# Shaping an antibody interface against a DUF3795 protein

The target is a DUF3795 domain-containing protein from Muribaculaceae, and its sequence here may cover just one domain. The binding site is a patch of strands and loops, rich in aromatic side chains.

Target sequence: MEKKDCAAGANCCLECGEPLSGRCDKKFCGDYCRNAYNNRLHVSERRLMEGVNRKLAKNHKVLEKAAGPWSRLSELEKEGFAKSFFTGCRGYGICRTYECYDIRYRIAFGYLMKL

Starting antibody Fv: VH: EVQLQQSGPELVQPGASVKISCKTSGYTFTDGWMHWVKQSHGKSLEWIGGILPADGLTSYKQSFKDKATLTVDKSSSTAYMELNSLTSEDSAVYYCATMEFAYWGQGTLVTVSA VL: DILLTQSPAILSVSPGERVSFSCRASQSDDNYLHWFQQRINGSPRLLIEYTTNLASGIPSRFSGSGSGTDFTLTINSVESEDIADYYCQQISDYGLTFGSGTKLEIK

A model of the two together, with the target as the first chain:
């Protein structure tokens, strides 16, 4: 294989890896490879977002079921609450307010308080 | 003026229990956590736990769960810590602190003697 | 539990010198770190809250900085009243930890 190689500064198709001819800013050998590459990228992105959204949805359900103003954080975690997943936060320390969609809460000293 | 006034020094026998008080004034007692901190002679500060007077919620450092019991009396704005089954390792100064540690008591010396 | 390591155990400086106290956390906890001063026979006194915020009544020669796992308390120009032990504290979702402490001595 005499190789014209893409690793030696040659421009290569991002999908199939074959050397490209023509302009140096060319990224795909044709529409077929461009469409395949973009389609595969969208699936990967969707899976990432769906994974995060499942954690957020689970957290929301756990928080909805929680009774009273305070819950033990360890008990919520047993129900599937993942404290690293939230849609927003503001403030610092024990006054830091988290959001999981429409539910606002604080965490301090092993307890979670819905606001 | 915020004040946290702790009960006086205690000299106790091994195996006994002691109950330390922390009487507060100058702020609304139910507004925040009351914390308890241990300091053995010449050593660092150790957080024992805290109590939220409004709800009676308690949180303990794992190593103190079976050693300390935190309570409050809202009518007198006083927090208490009871230490049980005392040993020489429990000899220390004990502090109460509140408002995210902005205010501290003067400390209570507990001495466990043979 | 988060471990807070303070180093060195003892700092010896001359009056008017700038001094810095180091606190290293075993886990990152941005802006949850506080600093305390304890003079001999005294109760701890809050100096800095949330890494950088000067507590009420604390002289402006004290300052705090840091992020991630590395935090610093600085005294811009040390005065004799600053002879004390200094502690960092980190508050977590489940509790809190104090550092091992650094003693400040004046030469």
């Amino acid at each position: 294989m005499e190789k014209k190689d893409c690793a030696a500064g040659a421009n290569c198709c991002l999908e199939c890896g074959e050397p490209l001819s023509g302009r140096c800013d060319k990224k795909f050998c044709g529409d077929y490879c461009r469409n395949a590459y973009n389609n595969r990228l969208h699936v990967s992105e969707r899976r990432l977002m769906e994974g995060v959204n499942r954690k957020l949805a689970k957290n929301h359900k756990v928080l909805e079921k929680a009774a009273g103003p305070w819950s033990r954080l360890s008990e919520l975690e047993k129900e599937g609450f993942a404290k690293s997943f939230f849609t927003g936060c503001r403030g610092y320390g024990i006054c830091r307010t988290y959001e999981c969609y429409d539910i606002r809460y604080r965490i301090a000293f092993g307890y979670l308080m819905k606001l | 003026e915020v004040q946290l006034q702790q009960s006086g020094p205690e000299l106790v026998q091994p195996g006994a229990s002691v109950k330390i008080s922390c009487k507060t004034s100058g702020y609304t007692f139910t507004d925040g956590w009351m914390h308890w901190v241990k300091q053995s002679h010449g050593k660092s500060l150790e957080w024992i736990g805290g109590i939220l007077p409004a709800d009676g919620l308690t949180s303990y450092k794992q190593s103190f769960k079976d050693k300390a019991t935190l309570t409050v009396d809202k009518s007198s704005s006083t927090a208490y810590m009871e230490l049980n089954s005392l040993t020489s390792e429990d000899s220390a100064v004990y502090y109460c602190a509140t408002m995210e540690f902005a205010y501290w008591g003067q400390g209570t010396l507990v001495t466990v003697s043979a | 539990d988060i471990l807070l390591t303070q180093s060195p155990a003892i700092l010896s400086v001359s009056p008017g010198e700038r001094v810095s106290f180091s606190c290293r956390a075993s886990q990152s906890d941005d802006n949850y770190l506080h600093w305390f001063q304890q003079r001999i026979n005294g109760s701890p006194r809050l100096l800095i809250e949330y890494t950088t915020n000067l507590a009420s009544g604390i002289p402006s020669r004290f300052s705090g900085s840091g992020s991630g796992t590395d935090f610093t308390l600085t005294i811009n120009s040390v005065e004799s009243e600053d002879i004390a032990d200094y502690y960092c504290q980190q508050i977590s979702d489940y509790g809190l930890t104090f550092g091992s402490g650094t003693k400040l001595e004046i030469k």

Antibody residues are labelled VH or VL and numbered sequentially along each chain; all other residues belong to the target. All structures and binding outcomes are computed estimates, untested by experiment. The starting antibody is the initial lead.

## The VH loop beside Trp70

The first design puts tyrosine in place of both VH Leu52 and VH Asp55, and the predicted effect is stronger binding. Both original residues contact Trp70. Now VH Tyr55 lies against Pro69 and Trp70, VH Tyr52 meets Met113, and VH Trp33 adds Ala108 and Met113 to its partners. Broad rings plausibly suit this nonpolar surface, and the design becomes the current lead.

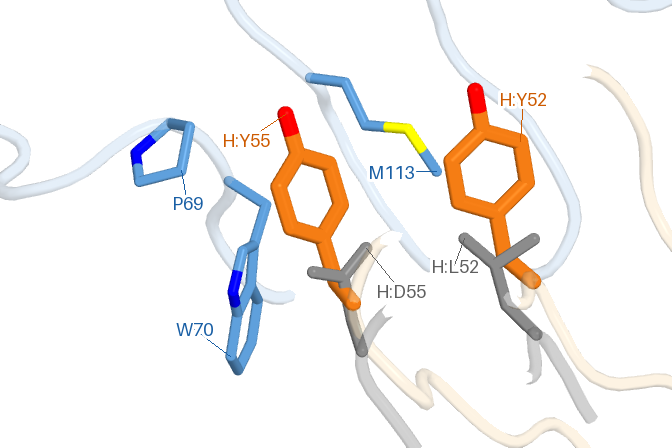
Tyrosines at VH 52 and 55 near Pro69, Trp70 and Met113, with old side chains gray, new ones orange and target residues blue. In every panel, a dashed line is a polar contact in that particular model; the text counts only contacts that most of the models share.

## The CDR3 loops and their neighbors

With glutamate in place of VH Met99, glutamine in place of VL Asp93 and aspartate in place of VL Tyr94, the predicted hold is firmer than the current lead's. VH Glu99 reaches Ile94 and Cys95 and forms a salt bridge with Arg106, where methionine had no stable partner. VL Gln93 trades a salt bridge with Lys83 for a hydrogen bond to Tyr98, while VL Asp94 gives up tyrosine's contacts with Leu73, Glu77 and Gly110. The gains apparently outweigh the losses, and all three substitutions carry forward.

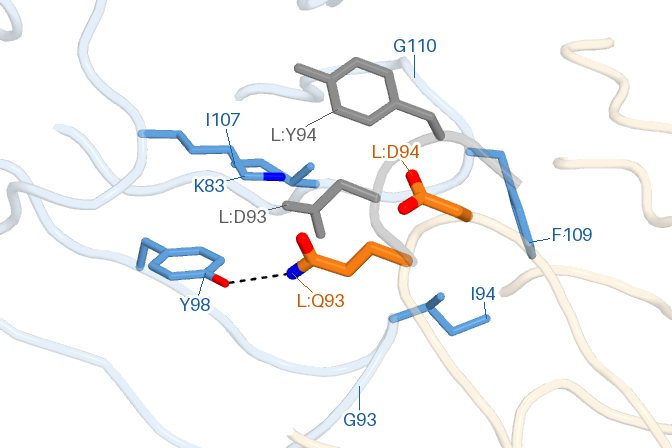
VL Asp93 to glutamine and VL Tyr94 to aspartate, with Lys83, Tyr98, Ile107 and Phe109.

The design bearing serine in place of VH Tyr55, alanine in place of VL Tyr32 and tyrosine in place of VL Gly95 is predicted to bind less tightly. VH Ser55 no longer reaches Trp70, VL Ala32 loses Tyr92 and Arg96, and VL Tyr95 finds no lasting partner. The current lead stays.

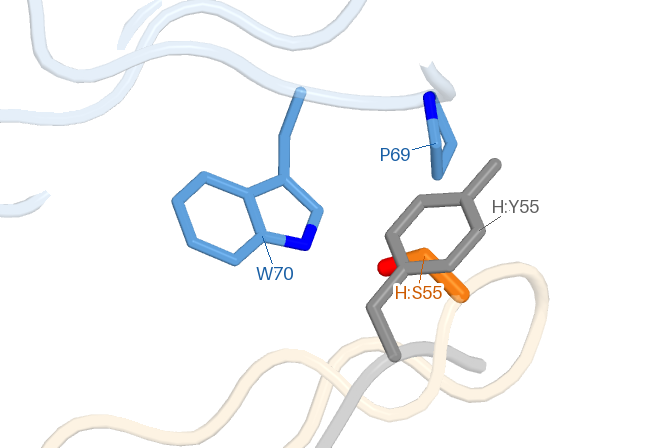
VH Tyr55 to serine, beside Pro69 and Trp70.

## Around the Phe109 loop

Our model estimates that tyrosine in place of VH Trp33, with leucine in place of VH Tyr52, greatly diminishes binding. No reliable pose emerges, so the new contacts are unknown. In the current lead, VH Trp33 spans Ile94, Ala108, Phe109, Tyr111 and Met113, which a smaller ring may struggle to cover.

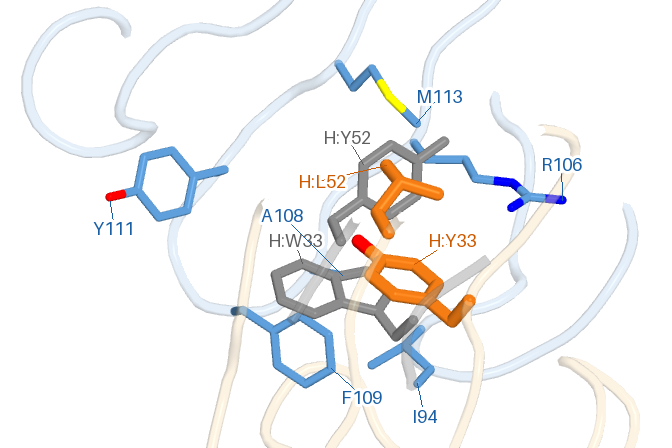
VH Trp33 to tyrosine and VH Tyr52 to leucine, with Ile94, Phe109, Tyr111 and Met113.

The design with glutamate in place of VH Leu57, methionine in place of VH Glu99 and aspartate in place of VL Gln93 is predicted to fall far short of the current lead. Its placement is also uncertain. It undoes two earlier substitutions and puts a charge where leucine rested against Trp70, Tyr111 and Met113, and any of these changes could be costly.

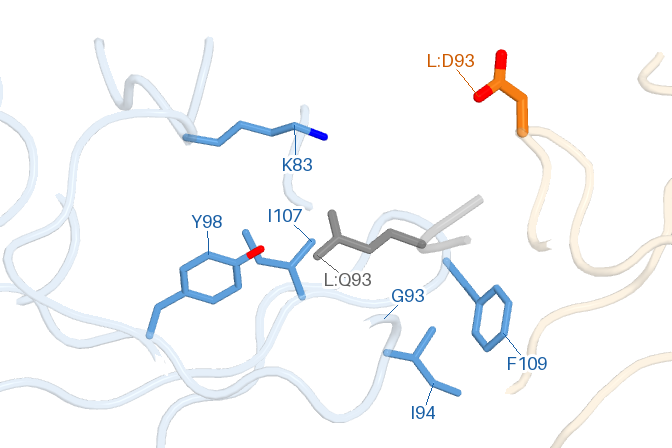
VL Gln93 to aspartate near Lys83, Tyr98 and Phe109, with the variant overlaid on the earlier pose.

Phenylalanine in place of VH Trp33, with tryptophan in place of VH Ser59, seems to cut predicted affinity sharply. VH Phe33 keeps Phe109 and Met113 but loses Ile94, Ala108 and Tyr111. VH Trp59 meets only Phe109, as serine did, so its bulk appears to offer little compensation.

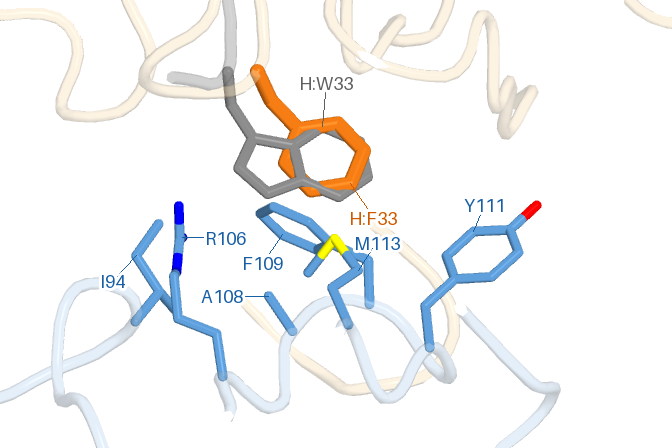
VH Trp33 to phenylalanine, among Ile94, Ala108, Phe109, Tyr111 and Met113.

For methionine in place of VH Thr58, isoleucine in place of VH Ser59 and tyrosine in place of VL Gln93, the predicted effect is much weaker binding. VH Ile59 adds Tyr111, but VH 58 loses its backbone hydrogen bond to that residue. VL Tyr93 lies against Lys83 and gives up Tyr98 and Ile107. The current lead is unchanged.

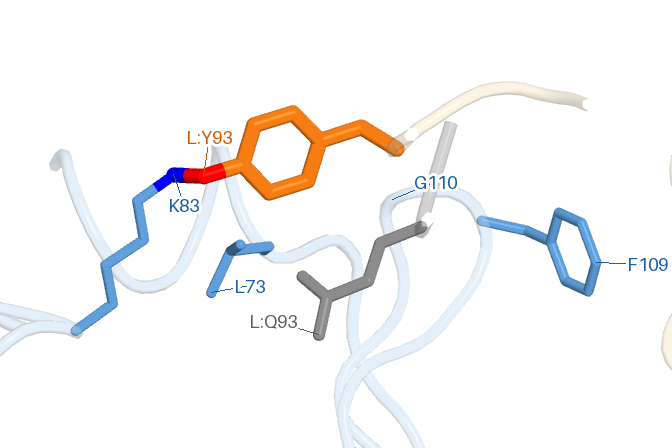
VL Gln93 to tyrosine near Lys83, Phe109 and Gly110, with the old binder overlaid on the new pose.

## The edge at Tyr92 and Arg96

With lysine in place of VH Asp31, serine in place of VL Tyr32 and valine in place of VL Leu96, the computed hold is firmer. VL Ser32 only grazes Tyr92 and loses tyrosine's hydrogen bond to Arg96. However, VL Asp30 now lies against Tyr92 and forms a salt bridge with Arg96, perhaps because it has more room. VH Lys31 and VL Val96 make little or no contact, and the salt bridge from VH Glu99 to Arg106 disappears. This design becomes the current lead.

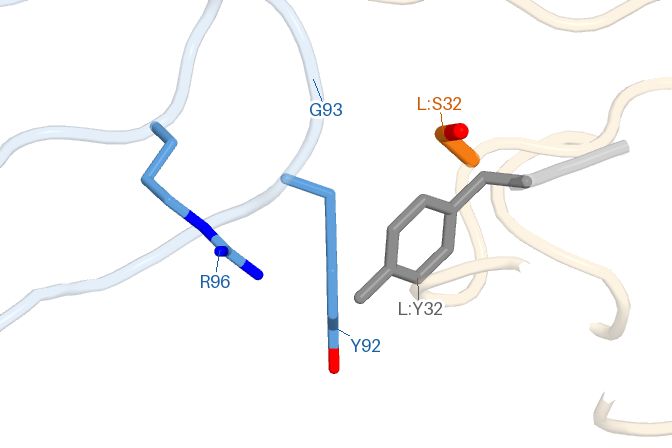
VL Tyr32 to serine, beside Tyr92, Gly93 and Arg96.

The design bearing tyrosine in place of VH Glu99 and asparagine in place of VL Asp30 is expected to engage less tightly. VH Tyr99 loses Ile94, and VL Asn30 loses Tyr92 and Arg96. Asparagine is close to aspartate in size but neutral, which suggests that charge matters here, although the VH substitution may also contribute.

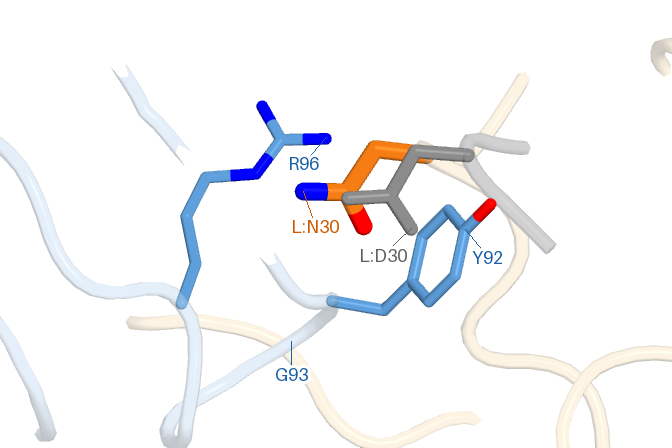
VL Asp30 to asparagine, near Tyr92, Gly93 and Arg96.

## The strand carrying Tyr111

Our model estimates that tryptophan in place of VH Leu57, alanine in place of VH Ser59 and proline in place of VL Ser32 greatly diminish binding. The new residues keep their predecessors' partners, and VH Trp57 adds Met113. Meanwhile VH Trp33 loses Met113 and VL Asp30 loses Tyr92, but these shifts hardly explain so large a drop.

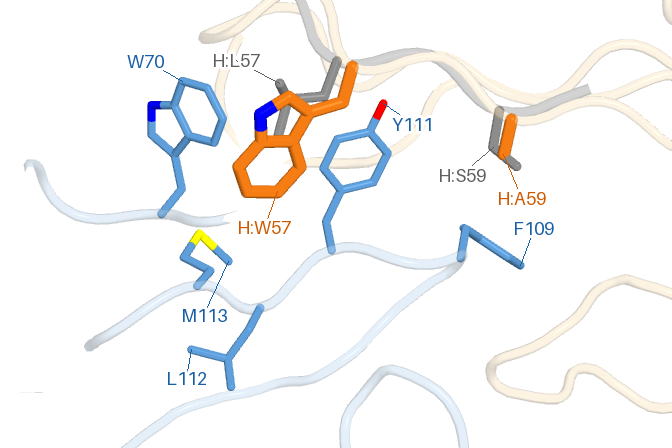
VH Leu57 to tryptophan and VH Ser59 to alanine, with Trp70, Phe109, Tyr111 and Met113.

The design with isoleucine in place of VH Thr58 and aspartate in place of VL Asn53 is predicted to perform about like the current lead. VH 58 keeps its hydrogen bond to Tyr111, which uses the backbone and so needs no threonine hydroxyl. VL 53 has no stable contact either way. Neither substitution carries forward.

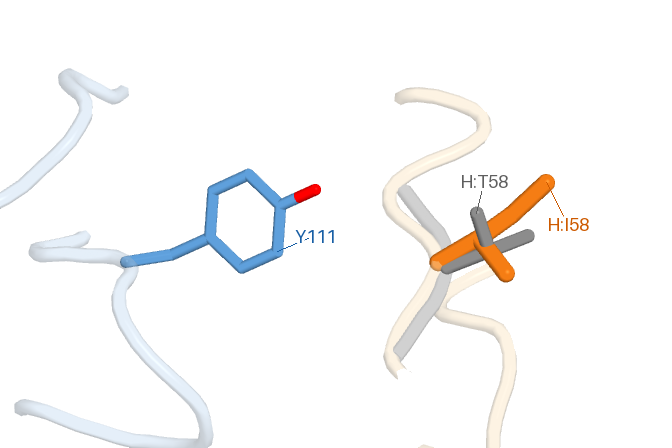
VH Thr58 to isoleucine, beside Tyr111.

## Across both chains

Phenylalanine in place of VH Trp33, aspartate in place of VL Ser92 and glutamate in place of VL Gln93 seem to lower predicted affinity. VH Phe33 again misses Ile94 and Tyr111, while VL 92 remains marginal. VL Glu93 exchanges the Tyr98 hydrogen bond for a salt bridge with Lys83, and VH Glu99 regains Arg106, but these charge pairs apparently fail to make up the loss.

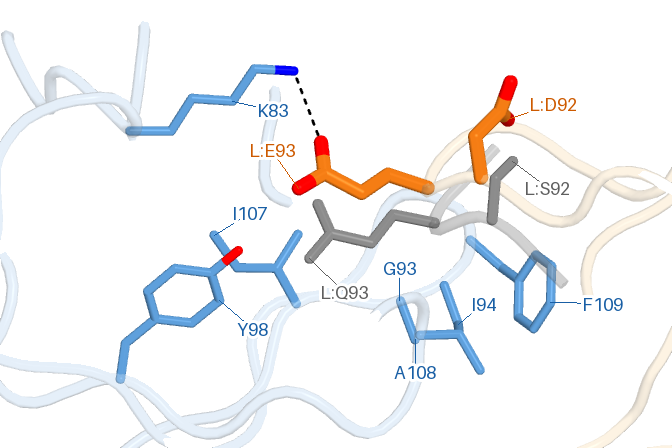
VL Gln93 to glutamate and VL Ser92 to aspartate, with Lys83, Ile94, Tyr98 and Phe109.

With phenylalanine in place of both VH Trp33 and VH Tyr52, and aspartate in place of VH Tyr55, binding is expected to be much weaker. Both phenylalanines reach Trp70, but VH 55 loses it, and VH 33 loses Ile94, Tyr111 and Met113. The bonds from VH Thr58 to Tyr111 and VL Asp30 to Arg96 also vanish, suggesting a shift across the interface.

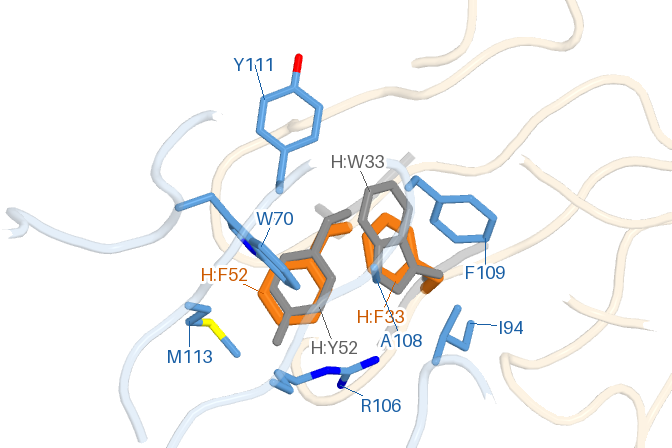
Phenylalanines at VH 33 and 52, with Trp70, Ile94, Phe109, Tyr111 and Met113.

Arginine in place of VH Tyr55, tryptophan in place of VL Asp30 and leucine in place of VL Ile91 give a far looser predicted hold than the current lead's. VH Arg55 keeps Pro69 but misses Trp70. VL Trp30 touches Arg96 but cannot form a salt bridge, and it loses Tyr92. VL Leu91 still meets Ile94, making it the least obvious cause.

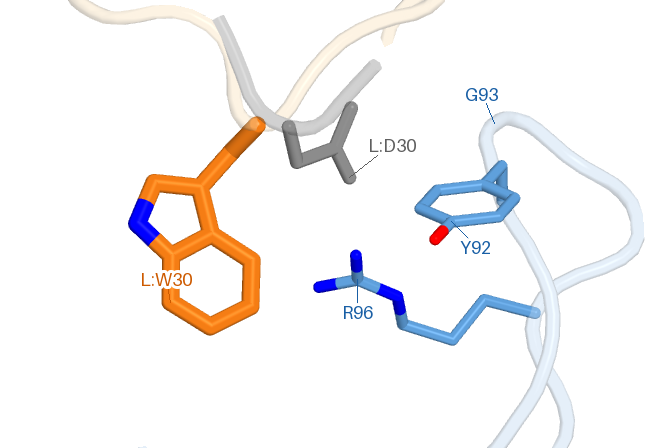
VL Asp30 to tryptophan, near Tyr92, Gly93 and Arg96.

The design bearing tryptophan in place of VH Tyr52, arginine in place of VH Tyr55 and tyrosine in place of VH Leu57 is predicted to engage far less tightly. The model cannot place it with confidence, so crowding around Trp70 and Met113 is only a possible explanation.

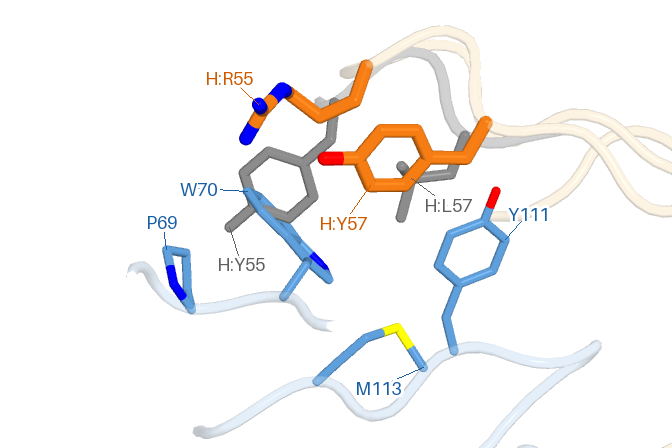
VH Leu57 to tyrosine and VH Tyr55 to arginine, with Pro69, Trp70, Tyr111 and Met113.

Our model estimates that tyrosine in place of VH Leu57, methionine in place of VL Tyr50 and asparagine in place of VL Gln93 sharply reduce binding. VH Tyr57 loses Tyr111, while VL Met50 keeps Tyr92. VL Asn93 still makes backbone hydrogen bonds but, perhaps being too short, misses Tyr98 and Ile107. The current lead stays.

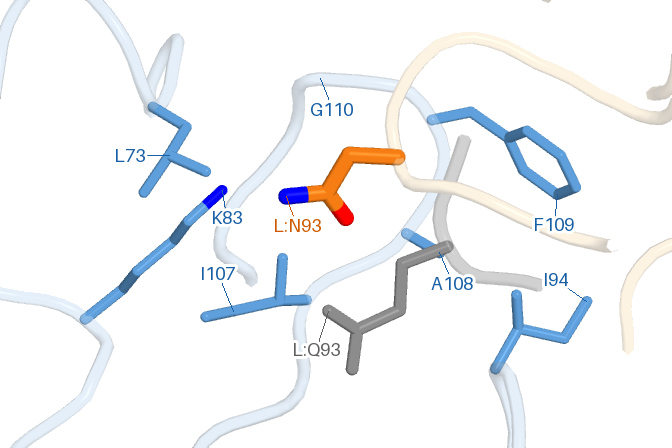
VL Gln93 to asparagine, with Ile107, Phe109 and Gly110.

## What this target wants

The best design is the eighth, with a confidently modelled interface and far stronger predicted binding than the start. It carries VH Lys31, Tyr52, Tyr55 and Glu99, and VL Ser32, Gln93, Asp94 and Val96.

Final sequence: VH: EVQLQQSGPELVQPGASVKISCKTSGYTFTKGWMHWVKQSHGKSLEWIGGIYPAYGLTSYKQSFKDKATLTVDKSSSTAYMELNSLTSEDSAVYYCATEEFAYWGQGTLVTVSA VL: DILLTQSPAILSVSPGERVSFSCRASQSDDNSLHWFQQRINGSPRLLIEYTTNLASGIPSRFSGSGSGTDFTLTINSVESEDIADYYCQQISQDGVTFGSGTKLEIK

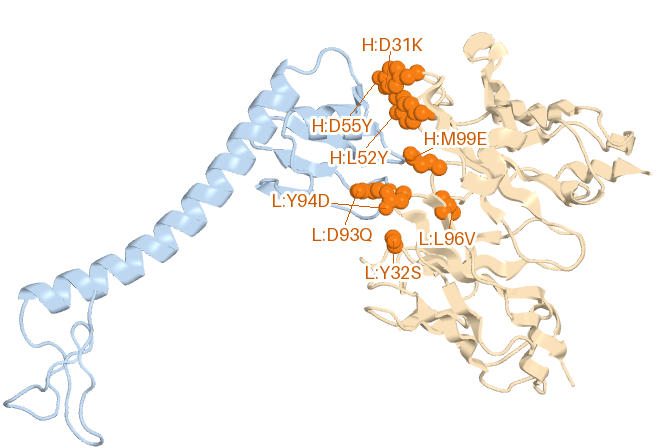
The final complex, with the target pale blue, the binder pale orange and side chains that differ from the start as orange spheres.

Substitutions always came in groups, so individual preferences are inferences. The predictions favor a broad, largely aromatic core: VH Trp33 spanning from Ile94 to Met113, with VH His35, Trp47 and Ser59 around Phe109. Beside it, they favor VH Tyr52 on Met113, VH Tyr55 on Pro69 and Trp70, and VH Leu57 against Trp70 and Tyr111. VH 58 bonds through its backbone and accepts threonine or isoleucine.

They also favor VH Glu99 beside Ile94, a neutral VL Gln93 long enough to reach Tyr98, and an acidic VL Asp30 facing Arg96, with a small serine nearby at VL 32.

The changes to avoid, as modelled, are smaller rings at VH 33, nonaromatic residues at VH 55, charge or large rings at VH 57, and loss of the charge at VL 30.